# Side-chain replacements in a minibinder for phosphopantetheine adenylyltransferase

Target, phosphopantetheine adenylyltransferase from Actinomycetes: MSCAICPGSFDPITLGHVDVVERAHRMFGNVIVAVARNSAKKYLFTDDERVQLAREAVAHIPNVTVELVDGLIADFAQKNNANAIVKGVRGSADYDSELPMSLLNRHLSGVETVFVMGEPSLAHIASSFVKELAQYGGPYEDLVPANVAHALKEKVNA

Starting binder, 70 residues: MTLKERYEKAFSEMSIEELRALLEEVERILAESGGDDSDEYDALRQAVSGDGEDISDFARWLAEYLRRLQ

Modelled complex:
């Protein structure tokens, strides 16, 4: 069985992210959801919250683990003998933005980046849009897993 | 091998067009983000920053490398 890495902030994980993880699982079998750690970045959710929310959100998918990654994704991929980094794309702009760094990662460690087209109704869900909806009382519940919807409600009512 | 040396080895395997596209993307992300809430910034940091090193150093090294190819 092969191994894919799905990287991101997951602040929070959305149904778009879960869709990509499901597709990576079908292609590679084993998936590591690599949650970015950036000490200079102010996340809505803590490192532990982002990891736990993601674990719960993908628990229905076999052979998926969630790890906090505190270094180069190319090194993490090599350490785990990952066959690919898998990222979702929503259109040509996403591809154009991702290509230079994907090539850098290939040259750093040999890891390839595979782009998947997510389910159209889910592919346009961004964590930033979800956070904005939560802040202004908009309808976010259909955009995220149920555990995330609950966590967002608590963050904005705190 | 230092992080700078690792990157310069990778740069040597990339075309000038690829390196220019990479620099343009790095500079765009740094200029637009203020850079702290975007998935693009996190992806960049995971690709180019090691043990807390500043992305600005990576951008500078890449720009220096490109200048030497002229």

The target site included a helical face with nonpolar P100, M101, L104 and L108, flanked by polar S97 and H107. Binder helices 1 and 2 lay against it, while helix 3 also reached target A36 and I73. All structures and binding effects here were computed, and confirming them would take experiments.

## Design 1: M14R/Q46T

M14R/Q46T was expected to be a much weaker binder than the starting sequence, which remained the working design. Binder M14 had rested on target L104 and H107, and Q46 on target A36 and I73. The variant could not be placed reliably, so neither the added charge nor the shorter, branched threonine could be singled out.

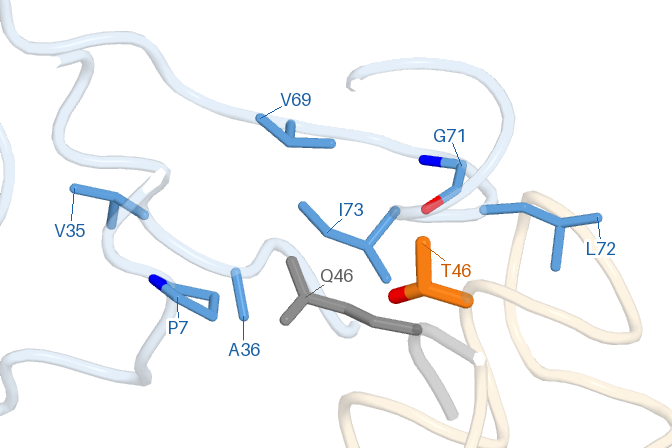
Q46T overlaid on the earlier pose near target A36 and I73, with the old side chain gray, the new orange and target residues blue. Here and below, any dashes link polar atoms that lie close in one sampled model; the text goes by what most predictions agree on, which may be fewer bonds.

## Design 2: L3Y/R6V/E25Q/V48L

A far weaker binder was expected from L3Y/R6V/E25Q/V48L. Binder R6 had formed a salt bridge with target D75, and binder E25 a hydrogen bond with target S97. Valine cannot form that bridge, but without a dependable modelled complex the cause remained open.

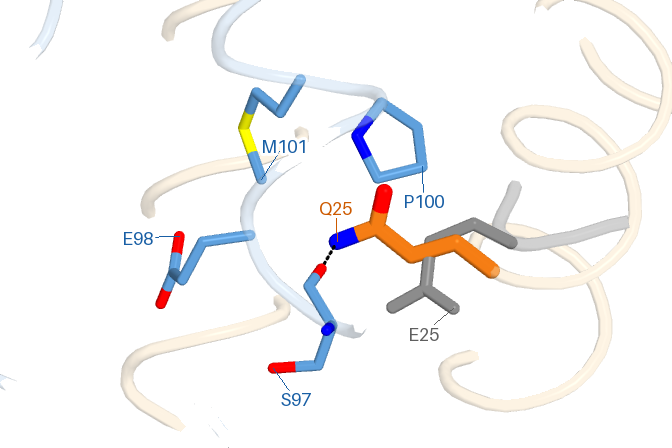
E25Q beside target S97, E98, P100 and M101.

## Design 3: D36E/Q46M

D36E/Q46M was expected to be a stronger binder and became the working design. In helix 3, M46 kept glutamine's contacts, including the backbone hydrogen bond to target I73, and added target P7 and A34. Flexible, nonpolar methionine plausibly suited this pocket better than an amide. Binder loop residue E36 made no lasting contact, leaving M46 the likelier, though unproven, contributor.

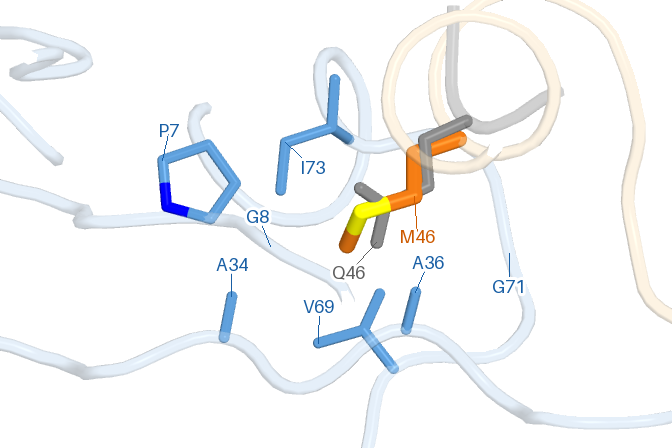
Q46M among target P7, A34, A36 and I73.

## Design 4: D42S/A47T

With D42S/A47T, a stronger binder was expected, and both replacements were carried forward. In helix 3, T47 retained alanine's contact with target M101 and also reached target L104, perhaps filling spare room. Binder S42 gave up aspartate's hydrogen bond to target S9, while binder R45 gained one to target Y43. Either replacement could have helped.

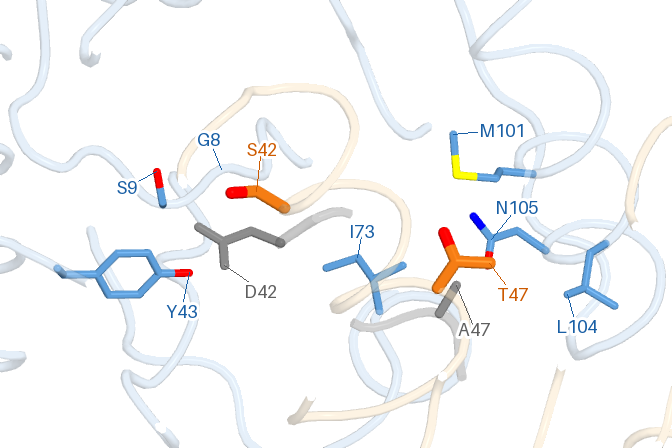
A47T and D42S with target S9, Y43, M101 and L104.

## Design 5: D39T/T47G

D39T/T47G was expected to bind much more weakly than the working design. Binder D39 had only grazed target H17, whereas binder T47 had lain against target M101 and L104. Glycine removes that side chain and can destabilize a helix, although the variant's placement was too uncertain to confirm this explanation.

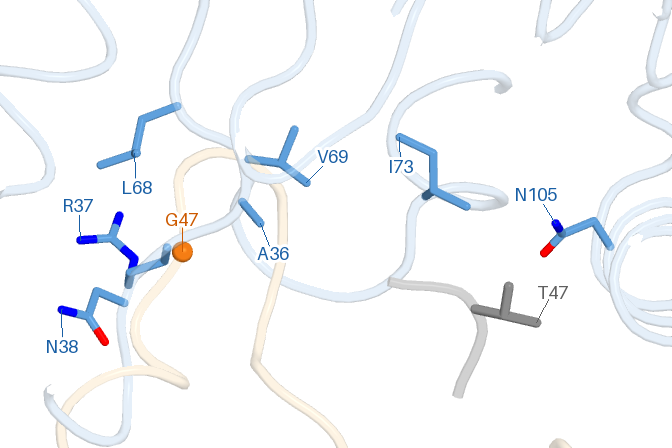
T47G superimposed on the earlier pose, with target A36, I73 and N105.

## Design 6: R6F/E25R

The expectation for R6F/E25R was a far weaker binder. No reliable arrangement emerged. Phenylalanine could not replace arginine's charge opposite target D75, and the charge reversal in binder helix 2 may have disturbed the hydrogen bond to target S97.

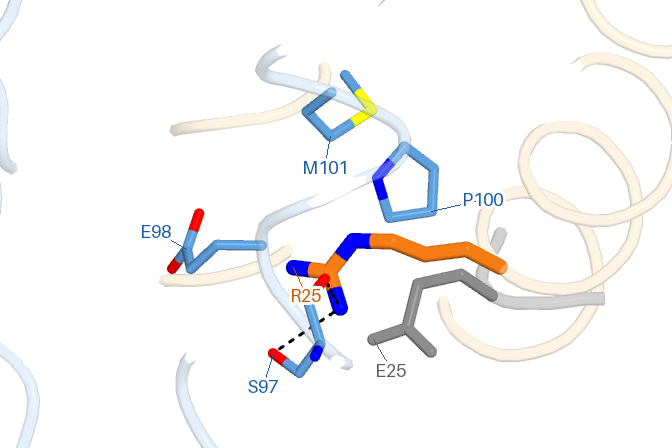
E25R near target S97, E98, P100 and M101.

## Design 7: E13N/E18K

E13N/E18K was expected to be a much weaker binder. The original glutamates, in helices 1 and 2, had touched target H107 and L103 respectively. The new contacts could not be established, leaving the loss unexplained.

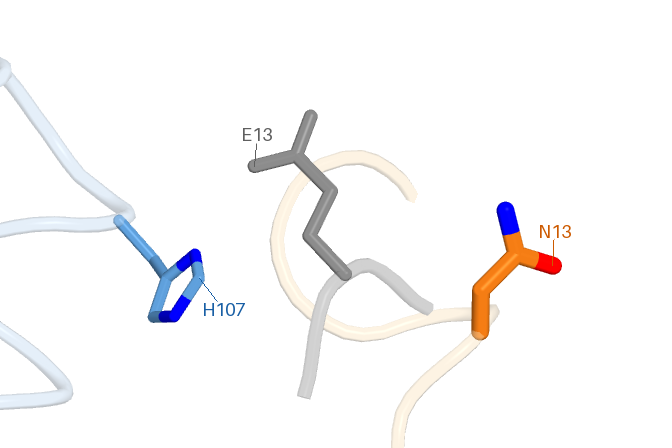
E13N laid onto the earlier pose beside target H107.

## Design 8: R6K/E13R/D37N/T47S

Predicted binding fell sharply with R6K/E13R/D37N/T47S. Neutralizing binder D37 ruled out its salt bridge with target K131, and serine lacked threonine's methyl group for packing against target M101 and L104. Both remained possible causes, since the modelled complex was unreliable.

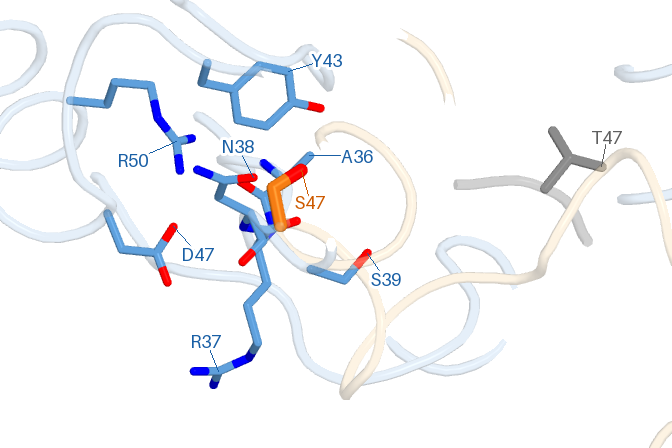
T47S overlaid on the earlier pose, with target A36, N38 and Y43.

## Design 9: V48A/D51S

V48A/D51S was expected to be a far weaker binder. V48 in helix 3 had brushed target L72 and L104, and alanine brushed only the former. Binder loop residue S51 scarcely met target D70. Binder M46, however, lost target G8 and A34, suggesting that peripheral replacements could disturb the pocket indirectly.

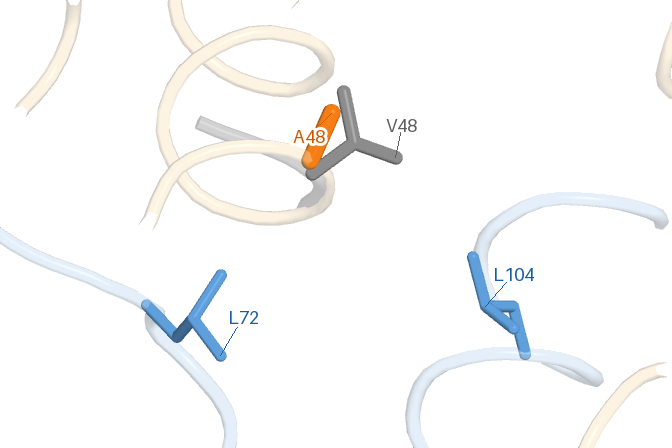
V48A beside target L72 and L104.

## Design 10: R6K/E25V/D37N/R45Y

A comparable binder was expected from R6K/E25V/D37N/R45Y, so the working design stayed. Binder K6 preserved the bridge to target D75, V25 exchanged a hydrogen bond for packing on target P100, and Y45 engaged target S39. Binder N37 shed both an attraction to target K131 and a repulsion from target D11. These trades may have cancelled out.

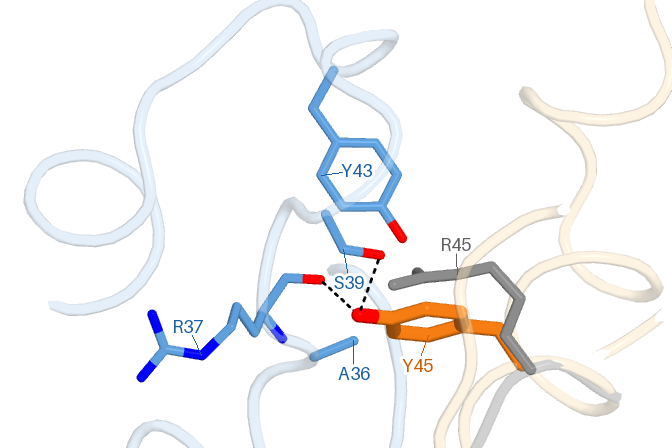
R45Y with target A36, R37, S39 and Y43.

## Design 11: L3W/F58R

L3W/F58R was expected to bind far more weakly. Binder L3 had contacted target L72, and F58 in helix 4 had contacted target L104. Extra bulk or a charge may have fitted poorly against these leucines, but no trustworthy placement showed which.

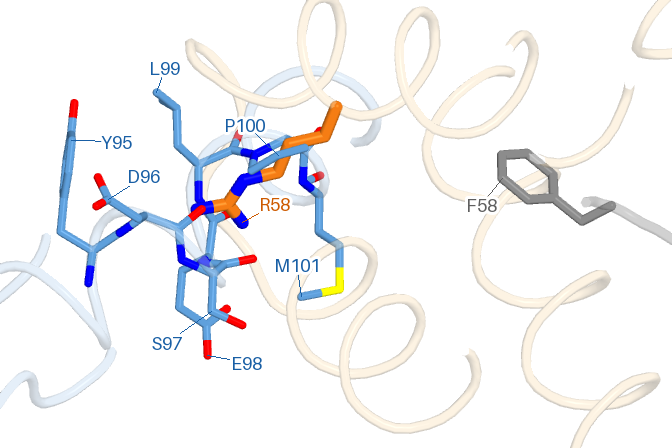
F58R superimposed on the earlier pose, with target S97, P100 and M101.

## Design 12: R6A/Y7I

For R6A/Y7I, the expectation was a much weaker binder. Shortening these helix 1 residues removed the charge facing target D75 and the aromatic side chain against target L108. Either could have mattered, and the binder's position was uncertain.

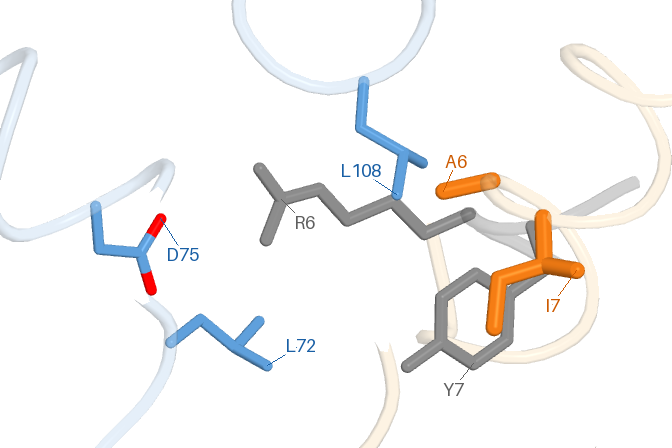
R6A and Y7I near target L72, D75 and L108.

## Design 13: R6K/E13R/E25V/A43D

R6K/E13R/E25V/A43D was expected to be a weaker binder. R6K and E25V had been tolerated in design 10, and binder R13 still contacted target H107. In helix 3, D43 traded alanine's packing on target M101 for a salt bridge to target K87, close to negatively charged target E98. Binder T47 also lost target L104. The aspartate was therefore a plausible, though unisolated, cause.

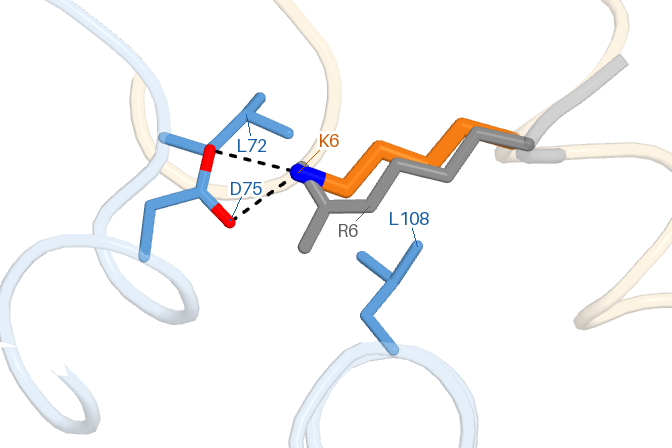
R6K beside target L72, D75 and L108.

## Design 14: L3F/E25Y/S42D/T47V

A much weaker binder was expected from L3F/E25Y/S42D/T47V. Binder D42 made hydrogen bonds and a salt bridge with target K41, V47 added target N105, and Y25 reached target M101. Yet binder F3 only skimmed target L72, and the hydrogen bonds to target S97 and bridge to target K131 disappeared. The new contacts apparently did not compensate.

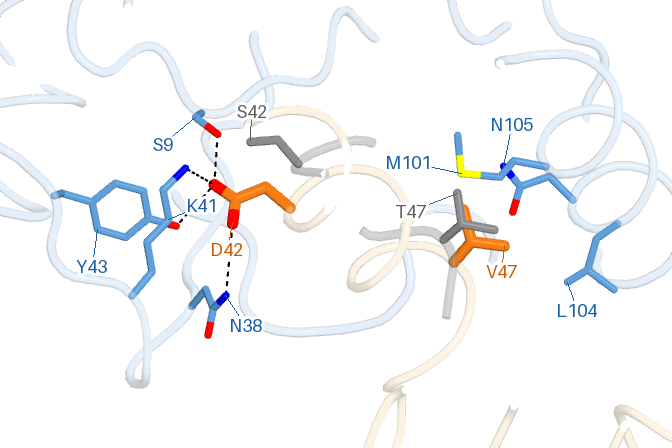
T47V and S42D with target S9, K41, M101 and L104.

## Design 15: Y7F/E13K/R45Y/D51N

Y7F/E13K/R45Y/D51N was expected to be a stronger binder and became the working design. Binder Y7 had packed against target L108, whereas F7 also reached target L72 and L104, and binder F11 joined in on the latter. Losing the hydroxyl may have suited this leucine patch. Binder K13 and Y45 gave up hydrogen bonds but rested on target H107 and S39 respectively, while binder N51 had no stable partner. No replacement could be credited alone.

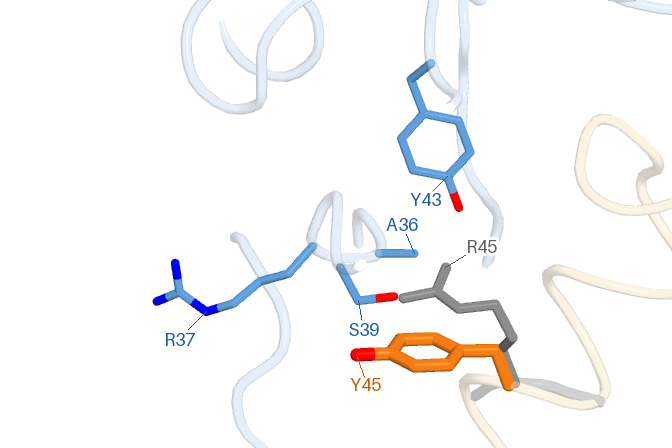
R45Y near target A36, R37, S39 and Y43.

## Design 16: T47A/V48L

T47A/V48L was expected to be a much weaker binder and was not kept. Binder A47 lost target L104, while the larger binder L48 met target M101. Binder A43 and F7 lost target M101 and L72 respectively, suggesting that packing had shifted beyond the replaced pair.

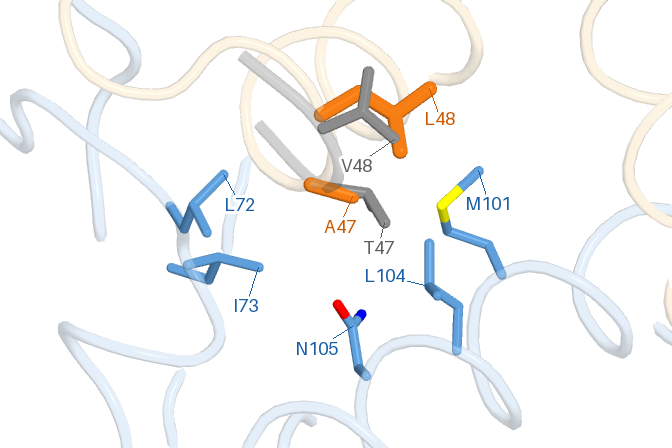
T47A and V48L among target L72, M101 and L104.

## The resulting binder

Design 15 was the best overall and was expected to be a much stronger binder than the start. It carried Y7F/E13K/D36E/D42S/R45Y/Q46M/A47T/D51N.

Final sequence: MTLKERFEKAFSKMSIEELRALLEEVERILAESGGEDSDEYSALYMTVSGNGEDISDFARWLAEYLRRLQ

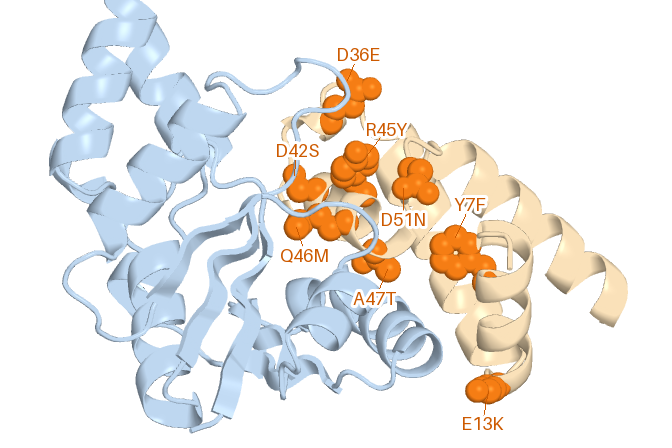
The final complex, with the target pale blue, the binder pale orange and side chains changed from the start as orange spheres.

## What the predictions favored

The predictions favored nonpolar packing in two regions. Flexible methionine at binder position 46 occupied the pocket around target P7, A34 and I73. Across the target's M101, L104 and L108 face, the binder presented aromatic F7, F11 and F58, aliphatic M14, L22 and L44, and compact A43 and T47. Around these, the favored designs kept a positive residue at position 6 for target D75, hydrogen-bonding E25 and R28 for target S97, and acidic D37 for target K131.

The predictions argued against removing the charge at binder position 6, adding charge at 14, 43 or 58, enlarging L3, or replacing T47 or V48. Because every replacement came with others, these cautions were inferences from combinations.